Designing a minibinder for OLC1v1026614C1

The target is OLC1v1026614C1, from Oldenlandia corymbosa var. corymbosa.

Target sequence: MSAQLKKISSSVEVKADGNVFHEIGRDGLYRLPTICPRYVEGVVLHEGEWGKVGYVIIVTYNLDGRKIVMKNKVEAIDDAKRSSRYRAMDGELLAMYKTFAITYQVDTDGEGGKSLVTWTIEYEKINESIPDPNAMMELCINATRNFESYQLNMN

Starting binder sequence: KKLSGEDLARVIRTIAALYLFFKKEGDLKNFKQVLDSNFPEEMALFSDEDIEEAVKELEDELSEEELEQFRQIIKSFRKEVRKRFEEEQ

This is the structural model for those sequences.
């Protein structure tokens, strides 16, 4: 009987400031088209205010060469854990998933030179034939590597 | 102030993607609201050529009638934004 909540998780270590990563993920998402243009083509504010829990954005992803537009609510922000959760409210992925949420958490070494970014995707498939969202996980990982390159080249 | 070529191209592609998203939703009222909240200065600077570049992004997705509707929505919104900026001066 139907959807079970599933979860996939993957981590990537970067030579970059995890506090800056969290600042972008919390209230600087509009910068993603500049930071990782291959993966995020646009981000706009739809409702609320950047960085204020519950704000809603519309994101255009480039997912495996396909343009995917999603309306996402930033439903949780935890500054102590350097974490935010983005819940899909509308868009193409909801044709495959009844629920879909992406969370990052950043652990830093305290010196700002190295960080571990852990991405978690929580989802419920509409039926058993729907694949796990590995393409979106890979997008998250690759965008994180683009952030590393972007930050290193700003110096 | 002028938009750079790369920034302009990103705004154009974003506007086109947003139009398709809100049109599919049947919610073009919110399309204008989102543009106003995110791109008011850019819309004031948008040339007729910029509008046609956005139309080009939509040509494979929309009929000619729907493309003309898009042009009129953008032109009307641009006129409204330009008027507001004139009143601020």
């Amino acid at each position: 009987m139907s959807a079970q909540l599933k979860k996939i998780s993957s981590s990537v270590e970067v030579k970059a400031d995890g506090n800056v990563f969290h600042e972008i993920g919390r209230d600087g998402l509009y910068r993603l088209p500049t930071i990782c243009p291959r993966y995020v083509e646009g981000v706009v504010l739809h409702e609320g205010e950047w960085g204020k829990v519950g704000y809603v954005i519309i994101v255009t992803y480039n997912l495996d060469g396909r343009k995917i537009v999603m309306k996402n609510k930033v439903e949780a922000i935890d500054d102590a854990k350097r974490s935010s959760r983005y819940r899909a409210m509308d868009g193409e992925l909801l044709a495959m998933y009844k629920t879909f949420a992406i969370t990052y958490q950043v652990d830093t070494d305290g010196e700002g030179g190295k960080s571990l970014v852990t991405w978690t995707i929580e989802y419920e498939k509409i039926n058993e034939s729907i694949p796990d969202p590995n393409a979106m996980m890979e997008l998250c990982i690759n965008a994180t590597r683009n952030f590393e390159s972007y930050q290193l080249n700003m110096n | 102030k002028k938009l750079s070529g790369e920034d302009l191209a990103r705004v154009i592609r974003t506007i086109a993607a947003l139009y398709l998203f809100f049109k599919k939703e049947g919610d073009l009222k919110n399309f204008k609201q989102v543009l106003d909240s995110n791109f008011p200065e850019e819309m004031a600077l948008f040339s007729d050529e910029d509008i046609e570049e956005a139309v080009k992004e939509l040509e494979d997705e929309l009929s000619e009638e729907e493309l003309e509707q898009f042009r009129q929505i953008i032109k009307s919104f641009r006129k409204e934004v330009r008027k507001r900026f004139e009143e601020e001066q």

Every structure and binding outcome here is a computed prediction, and none comes from an experiment.

Problem: In the binder's first helix, Arg10 rests against target Pro33, and Glu25 lies near the like-charged target Asp90. Would the R10F, E25F mutant be predicted to bind better or worse than the starting design?

Solution: Far worse. No reliable bound arrangement emerges, and the two substitutions cannot be judged separately.

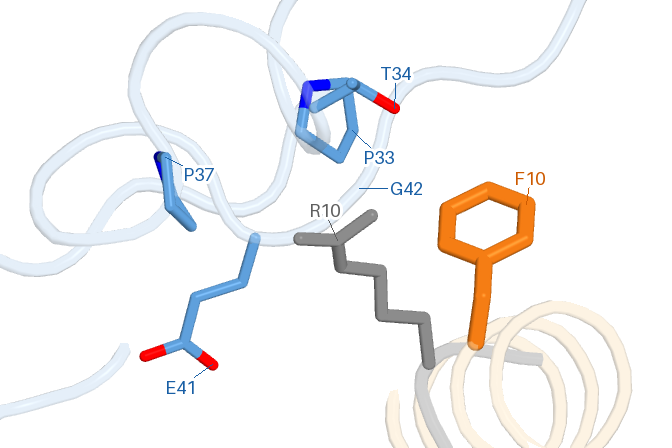
R10F near target Pro33 and Glu41, with the old side chain gray, the new one orange and target residues blue. Dashes in these pictures mark polar contacts in a single prediction; only those that persist from model to model count as bonds in the text.

Problem: Binder Ala17, in helix 1, grazes target Thr60, Lys67 and Val69, while Val34, in helix 2, meets target Val44 and His46. Will A17H with V34A strengthen predicted binding?

Solution: No, it weakens greatly, leaving the binder's placement uncertain. Trimming Val34 may remove useful nonpolar contact, though histidine could also be responsible.

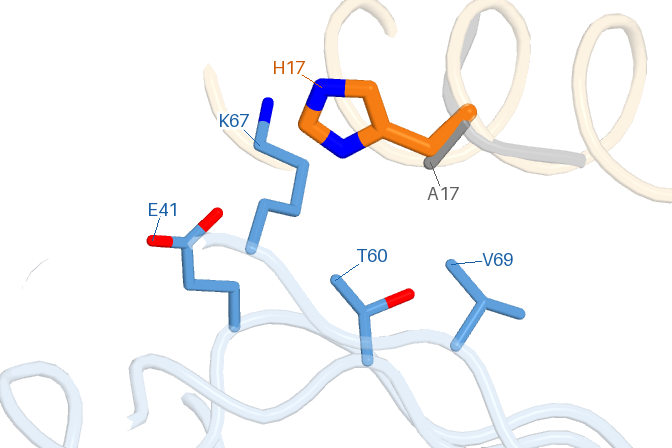
A17H, overlaid on the earlier pose, near target Thr60, Lys67 and Val69.

Problem: R10K alone keeps the positive charge on the binder residue touching target Pro33. Should we expect worse binding?

Solution: Yes, worse than the starting design. Lysine still touches Pro33, so the contacts do not explain the loss. Arginine's broader, flat tip may fit better.

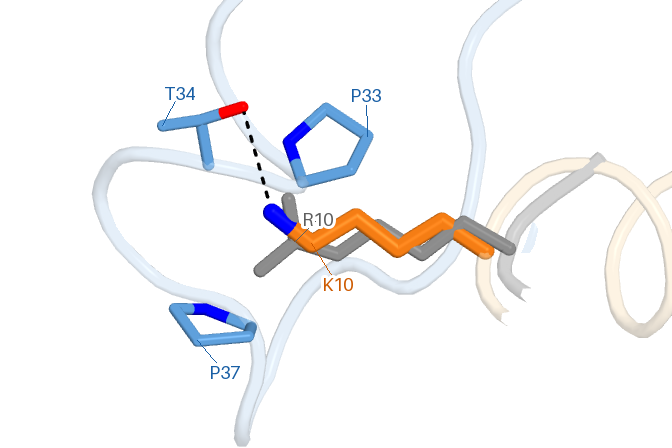
R10K beside target Pro33, Thr34 and Pro37.

Problem: Binder Asn38, in helix 2, touches target Val44 and hydrogen-bonds to the backbone of target Leu45. How does predicted affinity change when N38V accompanies R10L, beside target Pro33?

Solution: It falls steeply, and no convincing complex forms. Valine's side chain cannot hydrogen-bond, which may compound the loss of arginine.

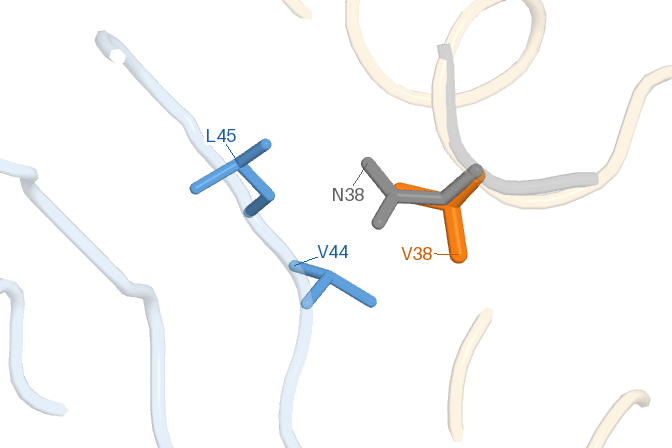
N38V, overlaid on the earlier pose, near target Val44 and Leu45.

Problem: Binder Asn30, in helix 2, touches target His46, and Glu57, in helix 4, forms a salt bridge with target Lys67. Would N30L with E57L bind better or worse in the model?

Solution: Far worse, with no dependable docking. Leucine cannot maintain the salt bridge, a plausible but unisolated cause.

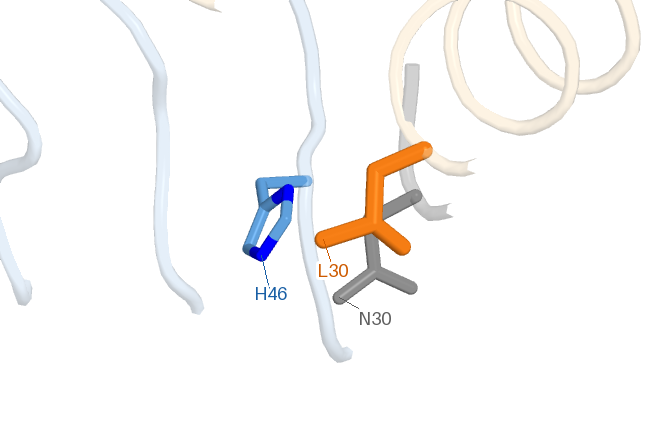
N30L beside target His46.

Problem: Will N30K, alone at that contact with target His46, let the binder engage more strongly in the prediction?

Solution: Yes, and this mutant becomes the best design so far. Lys30 keeps the His46 contact, while binder Arg13 now meets target Glu41 and binder Glu25 pairs with target Lys71. The longer, positive side chain may favor a slightly different seating.

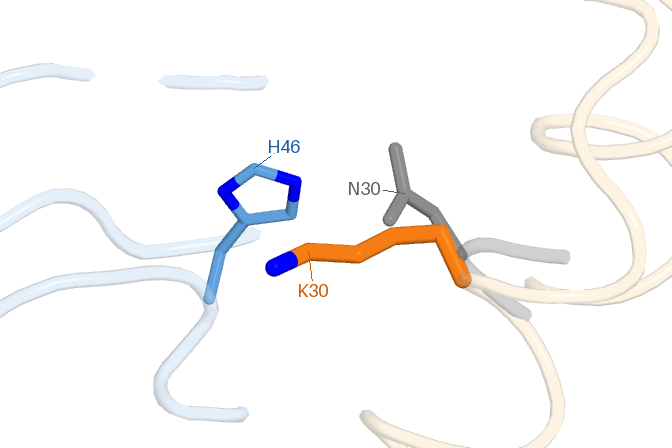
N30K beside target His46.

Problem: Binder Phe21, in helix 1, lies against target Ile58, Val69, Lys71 and Asp90. Binder Asp48, in helix 4, has no lasting target contact. Should F21Y with D48E be expected to bind worse than the best design so far?

Solution: Yes, worse. Tyr21 hydrogen-bonds to Asp90 but leaves Ile58 and Lys71, and Glu48 stays clear of the target. Binder Thr14 gains target Gly42, but binder Glu25 loses its salt bridge. The new hydrogen bond probably fails to repay the lost packing.

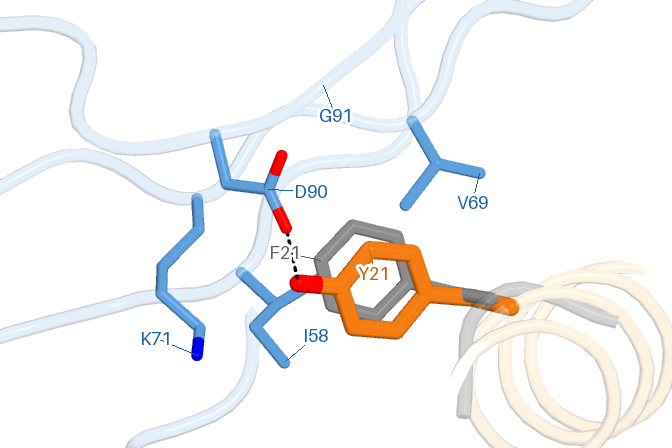
F21Y among target Ile58, Val69, Lys71 and Asp90.

Problem: Binder Ala17 brushes target Thr60 and Val69, and Phe39, in a binder loop, covers target Val44. What do A17K and F39V together do to predicted affinity?

Solution: It drops sharply, with no trustworthy placement. Lysine might repel target Lys67, and valine might leave Val44 exposed.

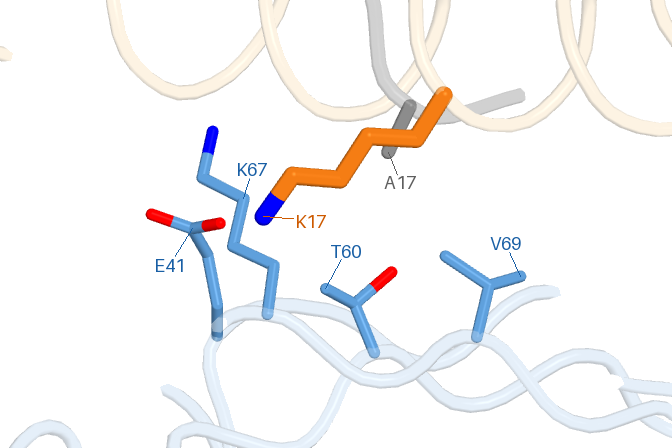
A17K, overlaid on the earlier pose, near target Thr60, Lys67 and Val69.

Problem: Binder Thr14, in helix 1, lightly touches target Glu41, Gly42 and Val44, while Lys30 contacts target His46. Would T14S with K30N be predicted to bind better or worse than the best design so far?

Solution: Far worse. Ser14 no longer reaches Val44, Asn30 has no steady partner, and binder Arg13 loses Glu41. Undoing the earlier gain probably contributes, as may losing threonine's methyl group.

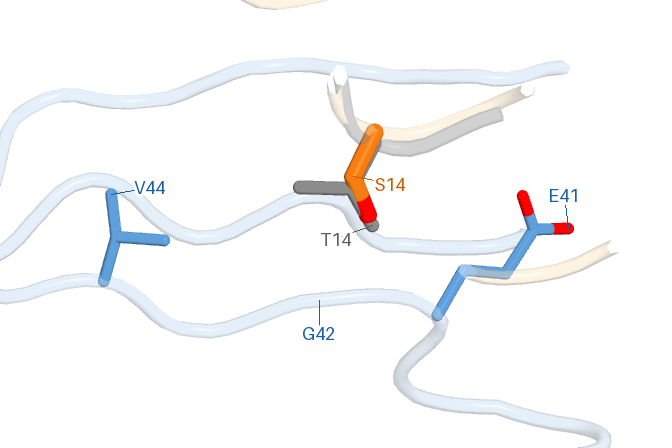
T14S near target Glu41, Gly42 and Val44.

Problem: Binder Glu25 pairs with target Lys71 but sits near the negative target Asp90. Binder Ser37, in helix 2, has no consistent contact. Will E25K with S37R strengthen modelled binding?

Solution: Yes, and both join Lys30 in the best design so far. Lys25 forms a salt bridge with Asp90, while Arg37 lies against target Leu45 and hydrogen-bonds to the backbone of target Gly48. Either the relieved repulsion or the added reach could explain the gain.

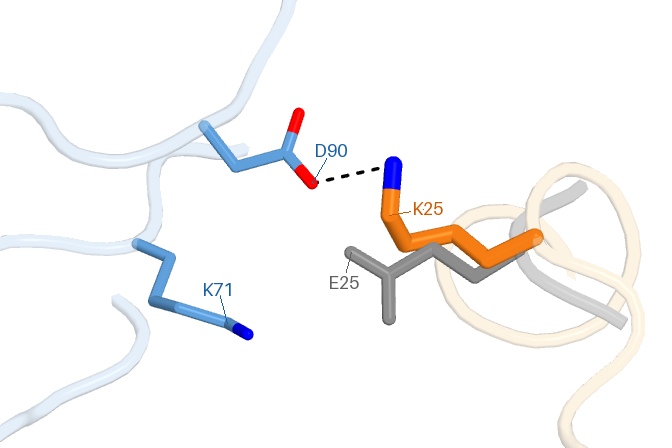
E25K beside target Lys71 and Asp90.

Problem: Binder Asn38 bonds to the backbone of target Leu45, and Glu57 pairs with target Lys67. Should we expect worse binding from N38Y with E57R?

Solution: Yes, far worse, and the model finds no convincing fit. Tyrosine probably cannot reproduce asparagine's short hydrogen bond, and arginine would put like charges together.

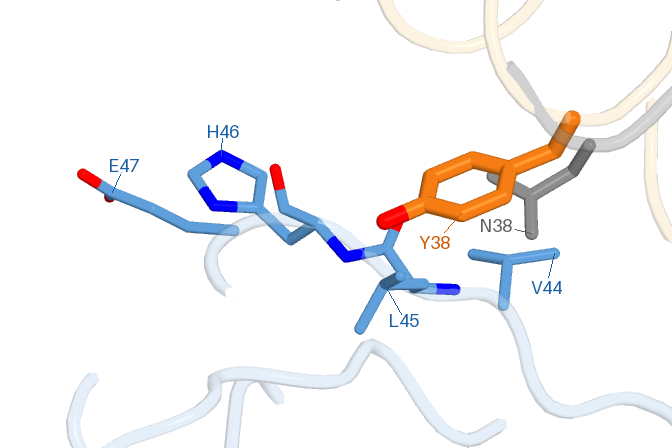
N38Y, overlaid on the earlier pose, near target Val44, Leu45 and His46.

Problem: Binder Leu18, in helix 1, nestles against target Val44 and Ile58. How does L18A change predicted affinity?

Solution: It falls steeply. Alanine holds neither contact, and binder Arg13 loses its salt bridge to target Glu41, although binder Thr14 gains target Gly42. This single substitution suggests that leucine's nonpolar bulk anchors the helix.

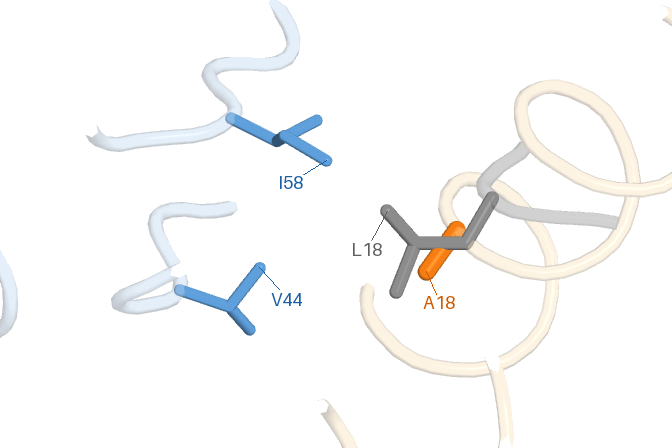
L18A near target Val44 and Ile58.

Problem: Would A17W with E57W be predicted to bind better or worse, given the light contact of binder Ala17 with target Thr60 and Val69, and the salt bridge from Glu57 to target Lys67?

Solution: Worse than the best design so far. Trp17 reaches Thr60 and Lys67, and binder Arg13 no longer sits near the like-charged Lys67, but Trp57 has no steady contact. The lost salt bridge may outweigh any benefit.

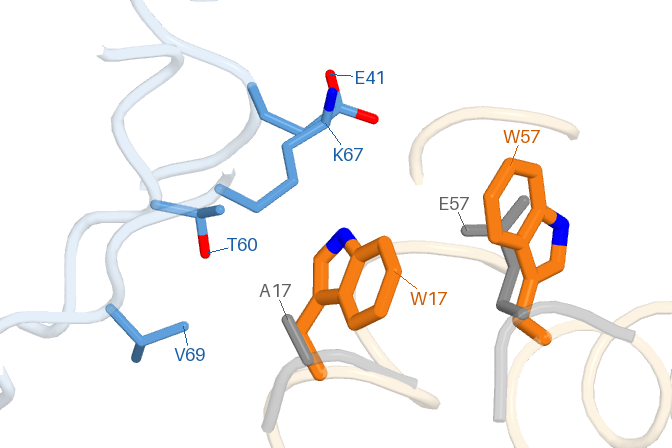
A17W and E57W, with target Thr60, Lys67 and Val69.

Problem: Binder Thr14 only skims target Glu41, Gly42 and Val44, as Ala17 does target Thr60 and Val69. Will T14V with A17M give stronger predicted binding?

Solution: Yes, and both enter the best design so far. Val14 settles against Glu41 and Gly42, and Met17 spans target Thr60, Lys67 and Val69. Binder Arg10 also now touches Glu41 and hydrogen-bonds to its backbone. Fuller nonpolar packing probably helps, though neither substitution can claim sole credit.

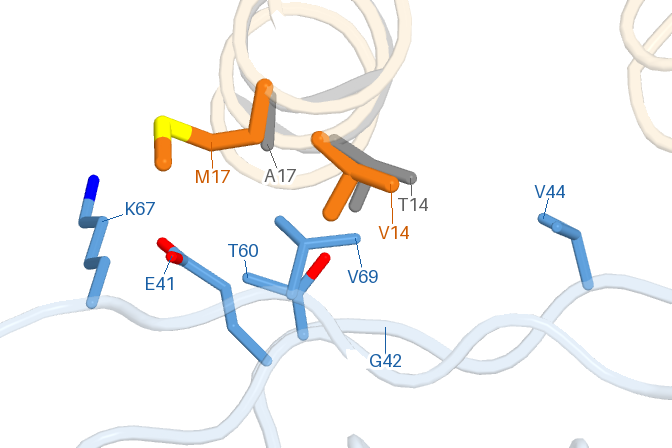
T14V and A17M, with target Glu41, Gly42, Thr60, Lys67 and Val69.

Problem: Binder Arg37 and Asn38 both touch target Leu45, and hydrogen-bond to the target backbone at Gly48 and Leu45 respectively. Should R37I with N38W be expected to bind worse?

Solution: Yes, far worse, with no reliable complex. Losing both backbone hydrogen bonds is a likely reason, and tryptophan may also crowd the site.

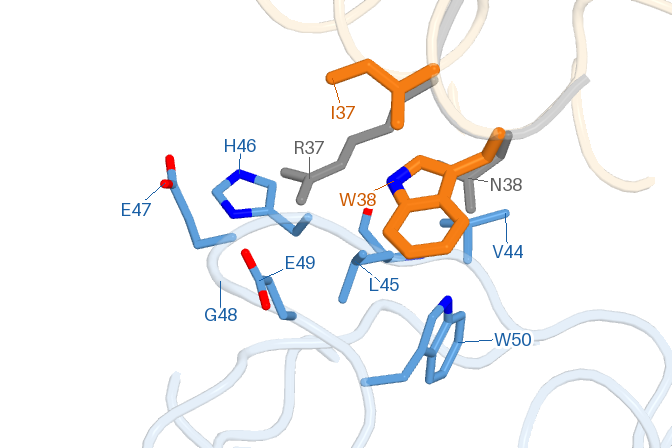
R37I and N38W, overlaid on the earlier pose, near target Val44, Leu45 and Gly48.

Problem: Binder Arg10 now touches target Pro33 and Glu41, bonding to the latter's backbone. What does R10F alone do to predicted affinity?

Solution: It falls. Phe10 only grazes Pro33, binder Val14 loses target Glu41 and Gly42, and binder Phe21 loses target Lys71. Arginine's hydrogen bond may help hold the whole helix in place.

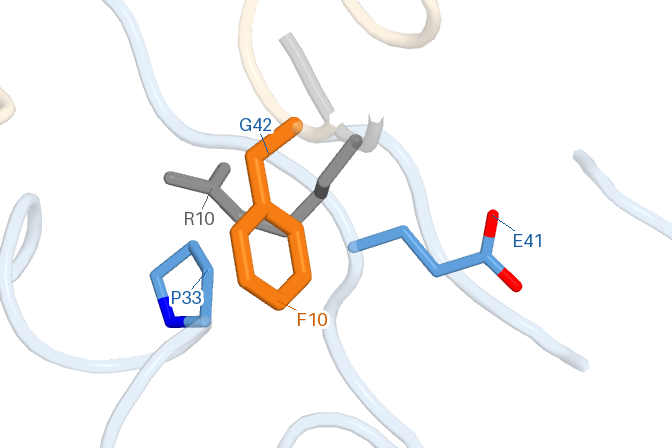
R10F near target Pro33, Glu41 and Gly42.

The best design overall carries T14V, A17M, E25K, N30K and S37R. It is predicted to bind far better than the starting design, with a confidently modelled interface.

Final binder sequence: KKLSGEDLARVIRVIAMLYLFFKKKGDLKKFKQVLDRNFPEEMALFSDEDIEEAVKELEDELSEEELEQFRQIIKSFRKEVRKRFEEEQ

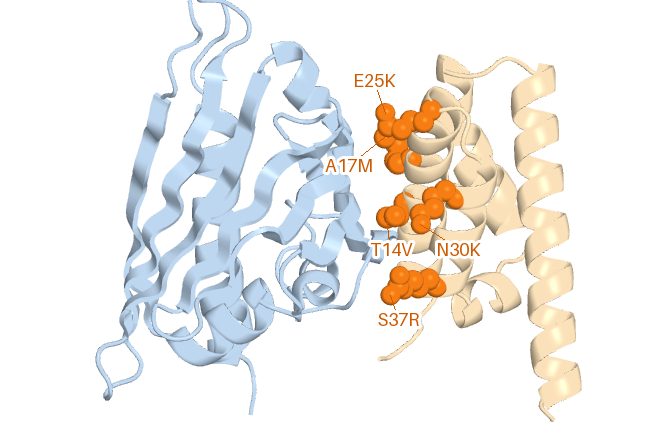
The final complex, with the target pale blue, the binder pale orange and the side chains that differ from the start as orange spheres.

The predictions favor a nonpolar center laid across the target's strands. Binder Leu18 covers target Val44 and Ile58, supported by binder Phe21, Phe22, Val34 and Phe39. Binder Val14 and Met17 extend this packing toward target Gly42 and Val69.

Around that center, they favor complementary charges: binder Arg13 with target Glu41, Lys25 with target Asp90, Lys30 with target Glu47 in the final model, and Glu57 with target Lys67. They also favor side chains that hydrogen-bond to the target's backbone, namely binder Arg10, Arg37 and Asn38.

The clearest things to avoid are shrinking binder Leu18 and replacing Arg10, even with lysine. Mutants that replace binder Asn38 or Glu57, shrink Val34 or Phe39, or add a hydroxyl to Phe21 are also disfavored, though each carries a second substitution that may share the blame.